Designing a minibinder against a Rieske family ferredoxin

The target is a Rieske family ferredoxin from Pseudomonadota, a kind of iron-sulfur protein that carries electrons. The site is a surface made mostly of strands and loops, where acidic side chains lie alongside hydrophobic ones.

Target sequence, possibly one domain of the full protein: MNILQWHHVCACDDVDEEDVIEFQHDGKLYAVYHTPSGFYASAGLCTHETARLTEGLVFGEVIECPMHMGRFHIPTGAAKGAPVCINLVVHPVKVEDNNVFIGLPCD

Starting binder, a helical design of 87 residues: MLERYIYPLEKYMRKIREKEPESAEEIFRFFEEMLESELSEEEMRAEFERFLARMRAEGKIKGGELEVKKGFLAVLRIKEALKALAQ

Co-folded model of the target and the binder:
């Protein structure tokens, strides 16, 4: 089991409800979402094409890829049908003192 | 249920006014042209890329490019929703 390290992403108010920002760590891109149910994180690139998810639209608990109508369920990363069929990798998020943190494995 | 697609467009138009106050009217005219057009999604995306390239070259994008891109995606989703209702 890898130990998670918590990385500061932003203040909660930096991401509007139903929106997404990009977080870069160790050369990798992550997407951090504010949905009606809370804050979540995933890999930053769409699994169908290498489009950046931060450029997509959030509708409720769903992120739509900007290149195609690829949709993923944000809390779970689940692909919601064609053209996407591979789930997003999701990462833990916690909120402390109005700040959002992403949990990433130690290397 | 166009309302769920109209709200994102309104949100990004507001953000565009904040971030691109000098260019907002030109950007909104482009969005209106796309909403009124008979172009396919592929054609609208090509028009948007040309529009955005021109705006960059003229120095008319000063920090709000992400909001402009998301506003355009909201236009595409409104058009898609209208097609679905017509079926």

At the outset, the binder's first helix meets the target's Asp16, Glu18, Asp19 and Phe59. Its fourth helix lies along target residues Thr54 to Leu57 and reaches Asp19, Glu64, Pro66 and Met69, while the third helix also touches target Pro66.

All structures and outcomes here are computed predictions, and none is a laboratory measurement. Each mutant is built on the best design so far, called the reference, and compared with it. Substitutions carry forward only when a mutant becomes the new reference.

1. With K69R and K70R, both in the fourth helix, predicted affinity decreases. Binder position 69 loses its salt bridge to target Glu55. Arg70 still bonds to the target's Asp19 and Thr54 backbone but no longer rests against Glu55 and Leu57. Both substitutions preserve charge, so side-chain shape probably matters at one position or both.

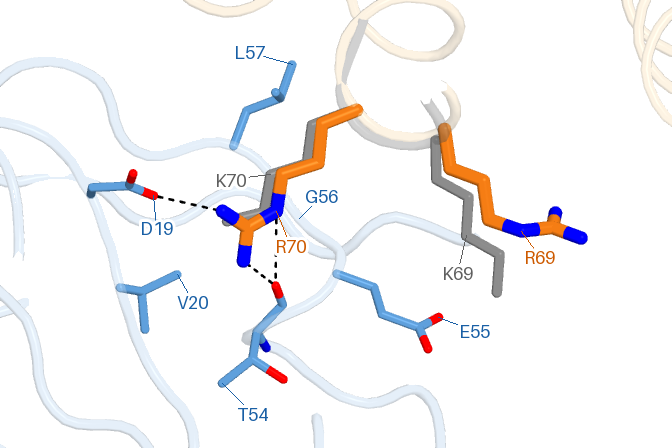
K69R and K70R near target Asp19, Thr54 and Glu55, with old side chains gray, new ones orange and target residues blue. Dashes in these pictures mark polar contacts in a single prediction; the discussion ignores those that don't recur across predictions.

2. K69L and K70A, at the same positions, decrease predicted affinity sharply, and the binder has no reliable placement on the target. Neither leucine nor alanine can replace the lysines' salt bridges to target Glu55 and Asp19, which suggests that this acidic patch needs a positive partner.

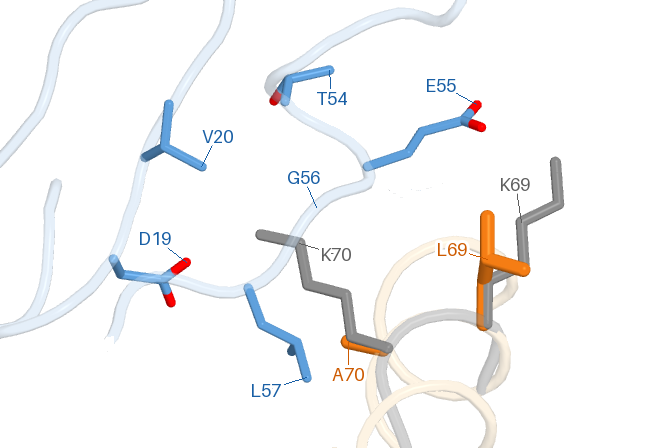
K69L and K70A laid onto the earlier pose, beside target Asp19 and Glu55.

3. R45Y and A74I leave predicted affinity about the same. In the binder's third helix, Tyr45 keeps the hydrogen bond that arginine makes to the backbone of target Pro66. In the fourth, Ile74 packs against target Leu57, which alanine only grazes. The added packing comes with no net benefit, and the starting design remains the reference.

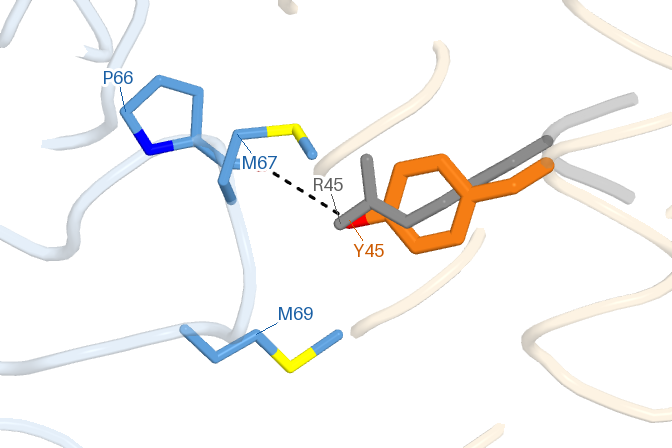
R45Y beside target Pro66, Met67 and Met69.

4. R4I and K11M, in the first helix, increase predicted affinity. Binder Ile4 settles against target Phe59, a ring that arginine hardly reaches, while Met11 gives up lysine's hydrogen bond to the target's Glu18 backbone. Binder Tyr5 also gains packing with target Leu57 and Glu64 and a hydrogen bond to the latter. A better hydrophobic fit is a plausible cause, though neither substitution is tested alone. This mutant becomes the reference.

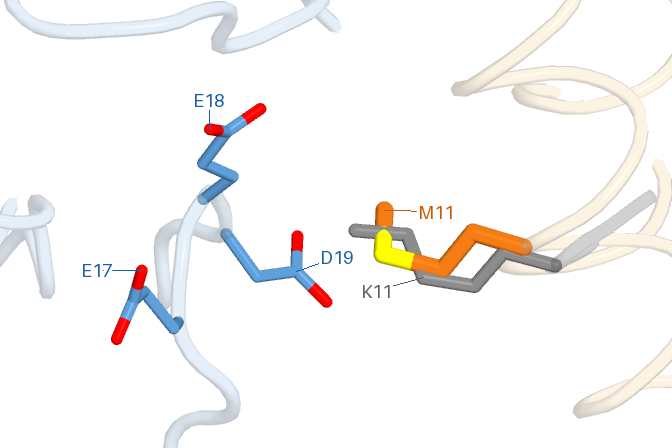
K11M beside target Glu17, Glu18 and Asp19.

5. Pairing K70R with R77E brings a large decrease in predicted affinity, and the modelled binding mode becomes uncertain. In the reference, binder Lys70 bonds to the target's Asp19 and the backbone of Thr54 and Gly56, while binder Arg77, further along the fourth helix, forms a salt bridge with target Glu64. A glutamate there would probably repel Glu64, and the bulkier tip of Arg70 may add to the cost.

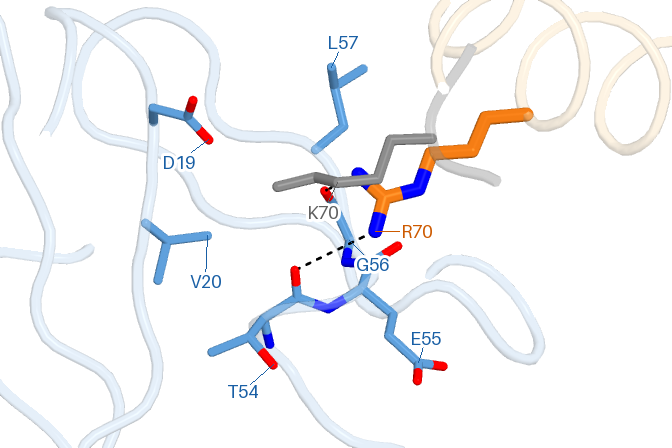
K70R among target Asp19, Thr54, Glu55 and Gly56.

6. For L73Q with R77E, predicted affinity again decreases steeply, and no dependable pose emerges. Binder Leu73 normally covers target Gly56, Leu57 and Pro66, a largely nonpolar surface that should suit glutamine less well. The charge reversal opposite target Glu64 is shared with the previous mutant, making it a likely contributor, although it never appears alone.

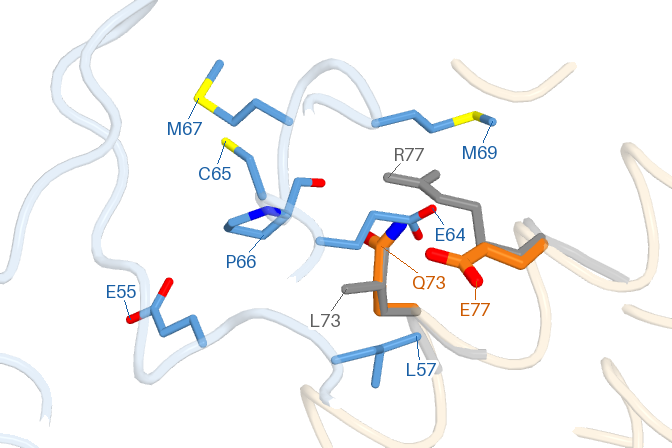
L73Q and R77E laid onto the earlier pose, near target Leu57, Glu64 and Pro66.

7. Y7R and A81V together increase predicted affinity. In the first helix, Tyr7 only leans on target Glu18, whereas Arg7 forms a salt bridge with it, and binder Met11 now packs against target Asp19. Position 81 has no lasting target contact as either alanine or valine. The new charge pair is the likelier explanation, but both substitutions pass into the new reference.

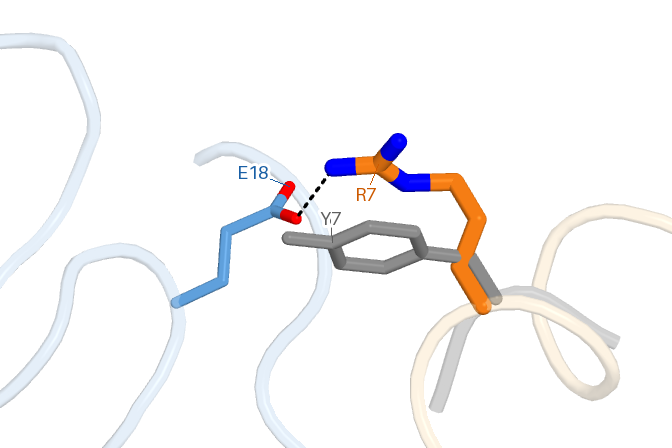
Y7R beside target Glu18.

8. With E33Q and L66V, predicted affinity decreases. Binder position 33, in the second helix, makes no stable contact with the target in either form. Leu66, in the fourth, lies against target Glu55, and valine loses that contact. Valine may simply be too short, and its branching near the backbone also suits a helix less well.

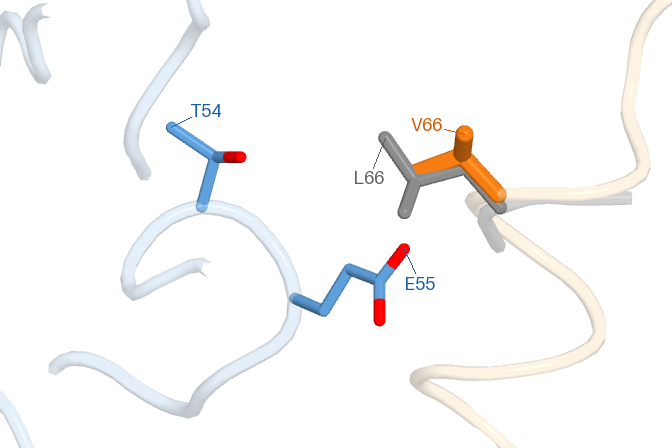
L66V near target Thr54 and Glu55.

9. Y5L and L66T cause a large decrease in predicted affinity. Binder Tyr5 packs against target Leu57 and Glu64 and hydrogen-bonds to Glu64 and Arg71; leucine, lacking both ring and hydroxyl, keeps none of this. Thr66 loses target Glu55, as valine does. Contacts shift elsewhere too, with binder Leu73 leaving target Leu57, so the disturbance seems to spread across the interface.

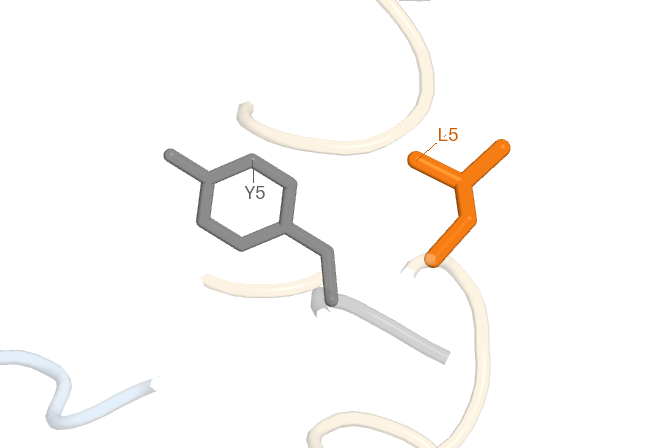
Y5L, with the old binder laid onto the new pose and no target residues drawn.

10. L73Y and R77F put aromatic rings on the fourth helix, and predicted affinity decreases greatly. Tyr73 touches target Glu55 and Pro66 but gives up Gly56 and Leu57. Phe77 packs against target Phe59 and Glu64 but cannot form arginine's salt bridge. Binder Ile4 and Tyr5 lose contacts as well, suggesting that the rings interfere with the seating of the first helix.

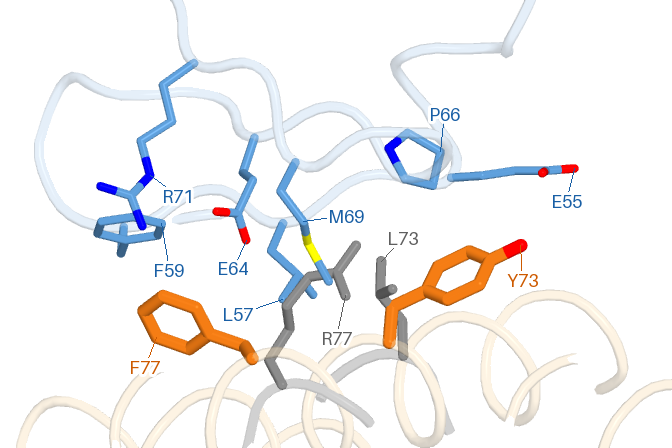
L73Y and R77F near target Glu55, Leu57, Phe59, Glu64 and Pro66.

11. Y12H and K15H, in the first helix, decrease predicted affinity markedly. His12 loses tyrosine's hydrogen bond to target Asp19. His15 hydrogen-bonds to target Asp16, where lysine forms salt bridges with both Asp16 and Asp19. Histidine is shorter than either original and mostly uncharged at neutral pH, so it is probably a poor partner for this acidic loop.

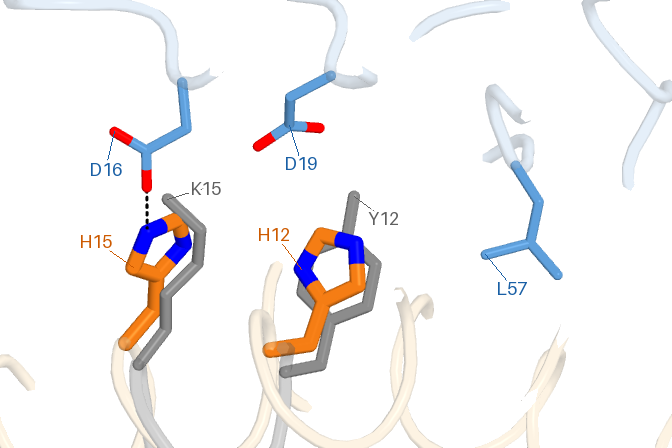
Y12H and K15H near target Asp16, Asp19 and Leu57.

12. After E80Q and V81A, predicted affinity is essentially unchanged, and the reference stays. Binder Glu80 only brushes target His68 and Met69, and glutamine likewise just skims Met69. Position 81 still has no steady partner. Since alanine returns there at no apparent cost, Y7R probably accounts for the gain in mutant 7.

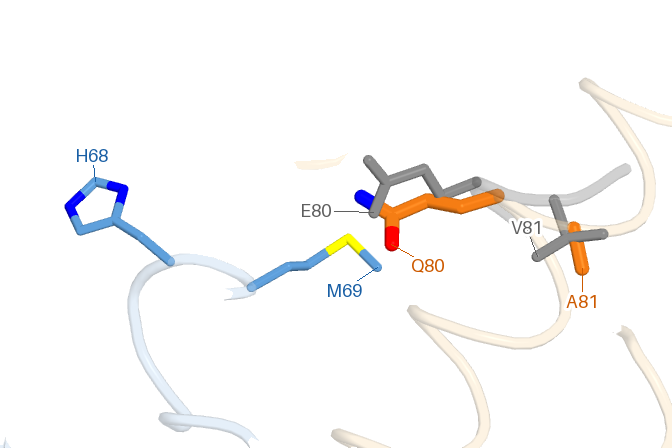
E80Q and V81A near target His68 and Met69.

13. Combining Y5F with K70E decreases predicted affinity severely and leaves the binder's position unresolved. Phenylalanine lacks the hydroxyl through which binder Tyr5 bonds to target Glu64 and Arg71. Glu70 would bring a negative charge to target Asp19 and Glu55, and it cannot donate lysine's hydrogen bonds to the backbone. Either substitution could be costly.

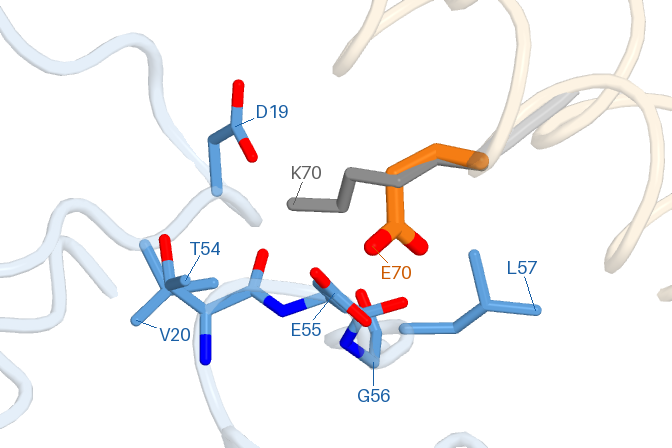
K70E laid onto the earlier pose, near target Asp19, Thr54 and Glu55.

14. K15H and K70H also produce a steep decrease in predicted affinity, with no trustworthy pose to inspect. In the reference, these lysines converge on target Asp19 from the first and fourth helices. Histidines would probably leave that aspartate without a charged partner, in keeping with the other mutants at these positions.

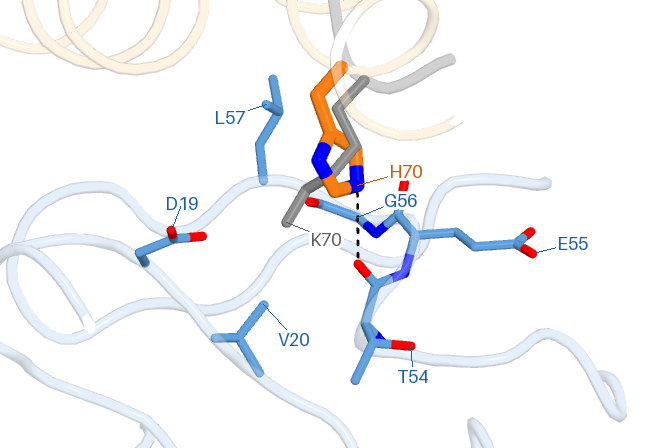
K70H with target Asp19, Thr54, Glu55 and Gly56.

15. With I4W and R77H, predicted affinity decreases by a wide margin. Despite its size, Trp4 makes only glancing contact with target Phe59. His77 touches target Met69 and hydrogen-bonds to Glu64, but the salt bridge is gone, and binder Tyr5 loses its hold on Glu64 too. Weaker pairing with this glutamate and poorer packing at Phe59 may both contribute.

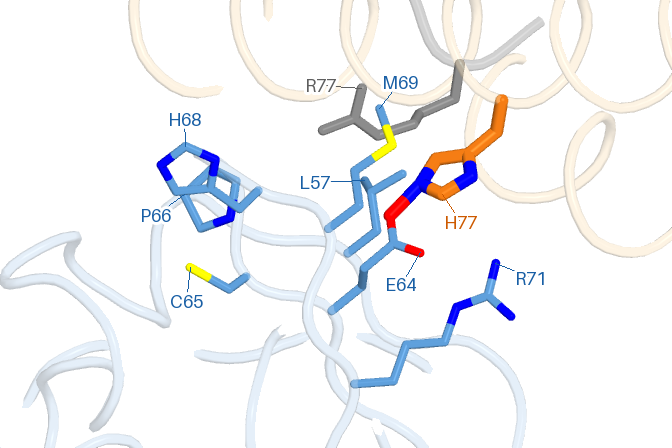
R77H near target Glu64, Pro66 and Met69.

16. P8L and F48L increase predicted affinity. Binder Pro8 scarcely meets target Leu57, whereas Leu8 packs against both Leu57 and Phe59, and binder Met1 joins it on Phe59. Binder Met11 loses its packing with target Asp19, and position 48, in the third helix, has no persistent target contact before or after. Leu8 plausibly fills out the hydrophobic patch and steadies the first helix by replacing proline, though an indirect effect of F48L remains possible. Both enter the reference.

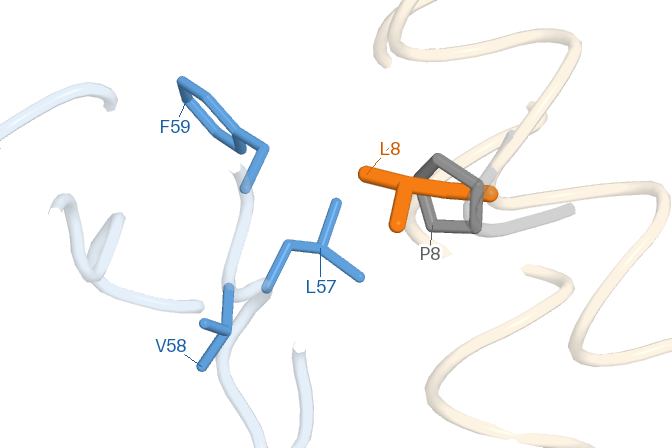
P8L beside target Leu57, Val58 and Phe59.

17. K69E and L73W lead to a large decrease in predicted affinity. Binder Lys69 is by now only in light contact with target Glu55, but glutamate places a like charge beside it. Trp73 hydrogen-bonds to the backbone of target Glu55 while losing leucine's packing on Gly56, Leu57 and Pro66. Repulsion and an oversized ring are both reasonable explanations.

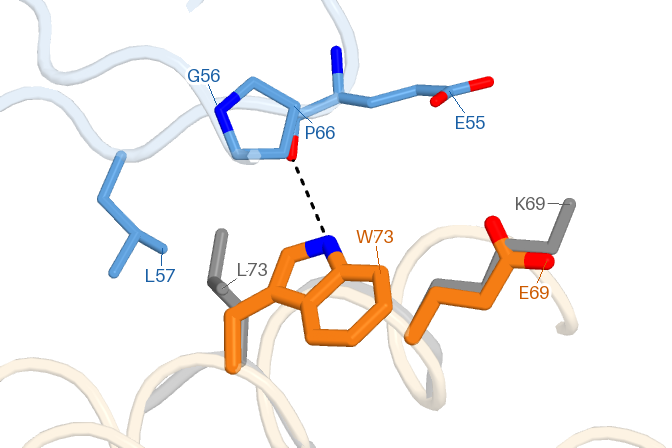
K69E and L73W near target Glu55, Gly56, Leu57 and Pro66.

18. M1N and Y12D decrease predicted affinity sharply. At the binder's N-terminus, asparagine loses methionine's packing against target Phe59 and only grazes Arg71. Asp12 loses the hydrogen bond to target Asp19. Like histidine earlier, it may be too short to stand in for tyrosine, and its charge is unlikely to suit the acidic loop.

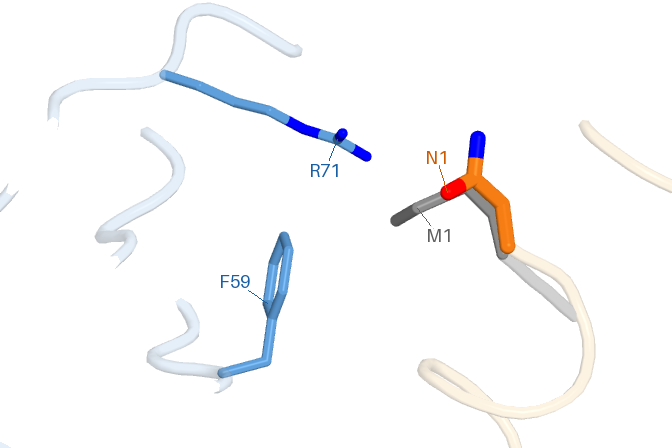
M1N near target Phe59 and Arg71.

19. With I4Y and E80D, predicted affinity decreases. Binder Tyr4 still packs against target Phe59, and Asp80 gives up only a faint contact with target Met69. These small differences in contacts do not explain the result.

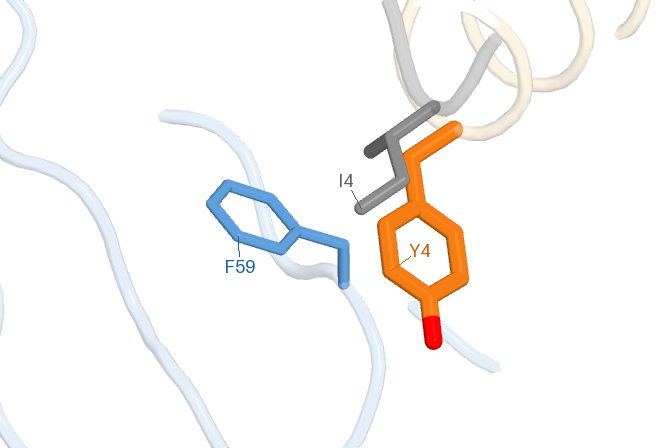
I4Y beside target Phe59.

The best design overall is mutant 16, which carries R4I, Y7R, P8L, K11M, F48L and A81V. Its predicted affinity is far higher than the starting binder's, and its interface is modelled with confidence.

Final sequence: MLEIYIRLLEMYMRKIREKEPESAEEIFRFFEEMLESELSEEEMRAELERFLARMRAEGKIKGGELEVKKGFLAVLRIKEVLKALAQ

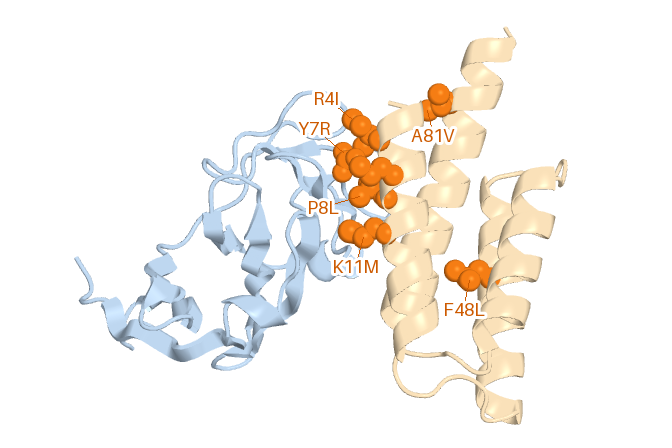
The final complex, with the target pale blue, the binder pale orange and side chains that differ from the start as orange spheres.

The predictions favor a binder that covers the target's Leu57 and Phe59 with moderately sized hydrophobic side chains. Binder Met1, Ile4 and Leu8 gather on Phe59, and Leu8 also reaches Leu57. From the fourth helix, Leu73 fits against target Gly56, Leu57 and Pro66, and Leu66 rests on target Glu55.

Around that patch, they favor long, positive side chains facing the target's acids: binder Arg7 for Glu18, Lys15 for Asp16 and Asp19, Arg77 for Glu64, and Lys70 for Asp19 and the backbone of Thr54 and Gly56. Tyrosines supply hydrogen bonds, from binder Tyr5 to target Glu64 and Arg71 and from binder Tyr12 to target Asp19. Binder position 45 reaches the target's Pro66 backbone as either arginine or tyrosine.

Because substitutions come in pairs, what to avoid at any single position is an inference. On the binder, the predictions weigh against acidic residues at 12, 69, 70 and 77, histidine in place of the longer polar contacts, aromatic rings at 4, 73 and 77, and shorter side chains at 66. Every mutant that replaces Tyr5, Lys70 or Leu73 has lower predicted affinity, even when the replacement is as similar as arginine is to lysine.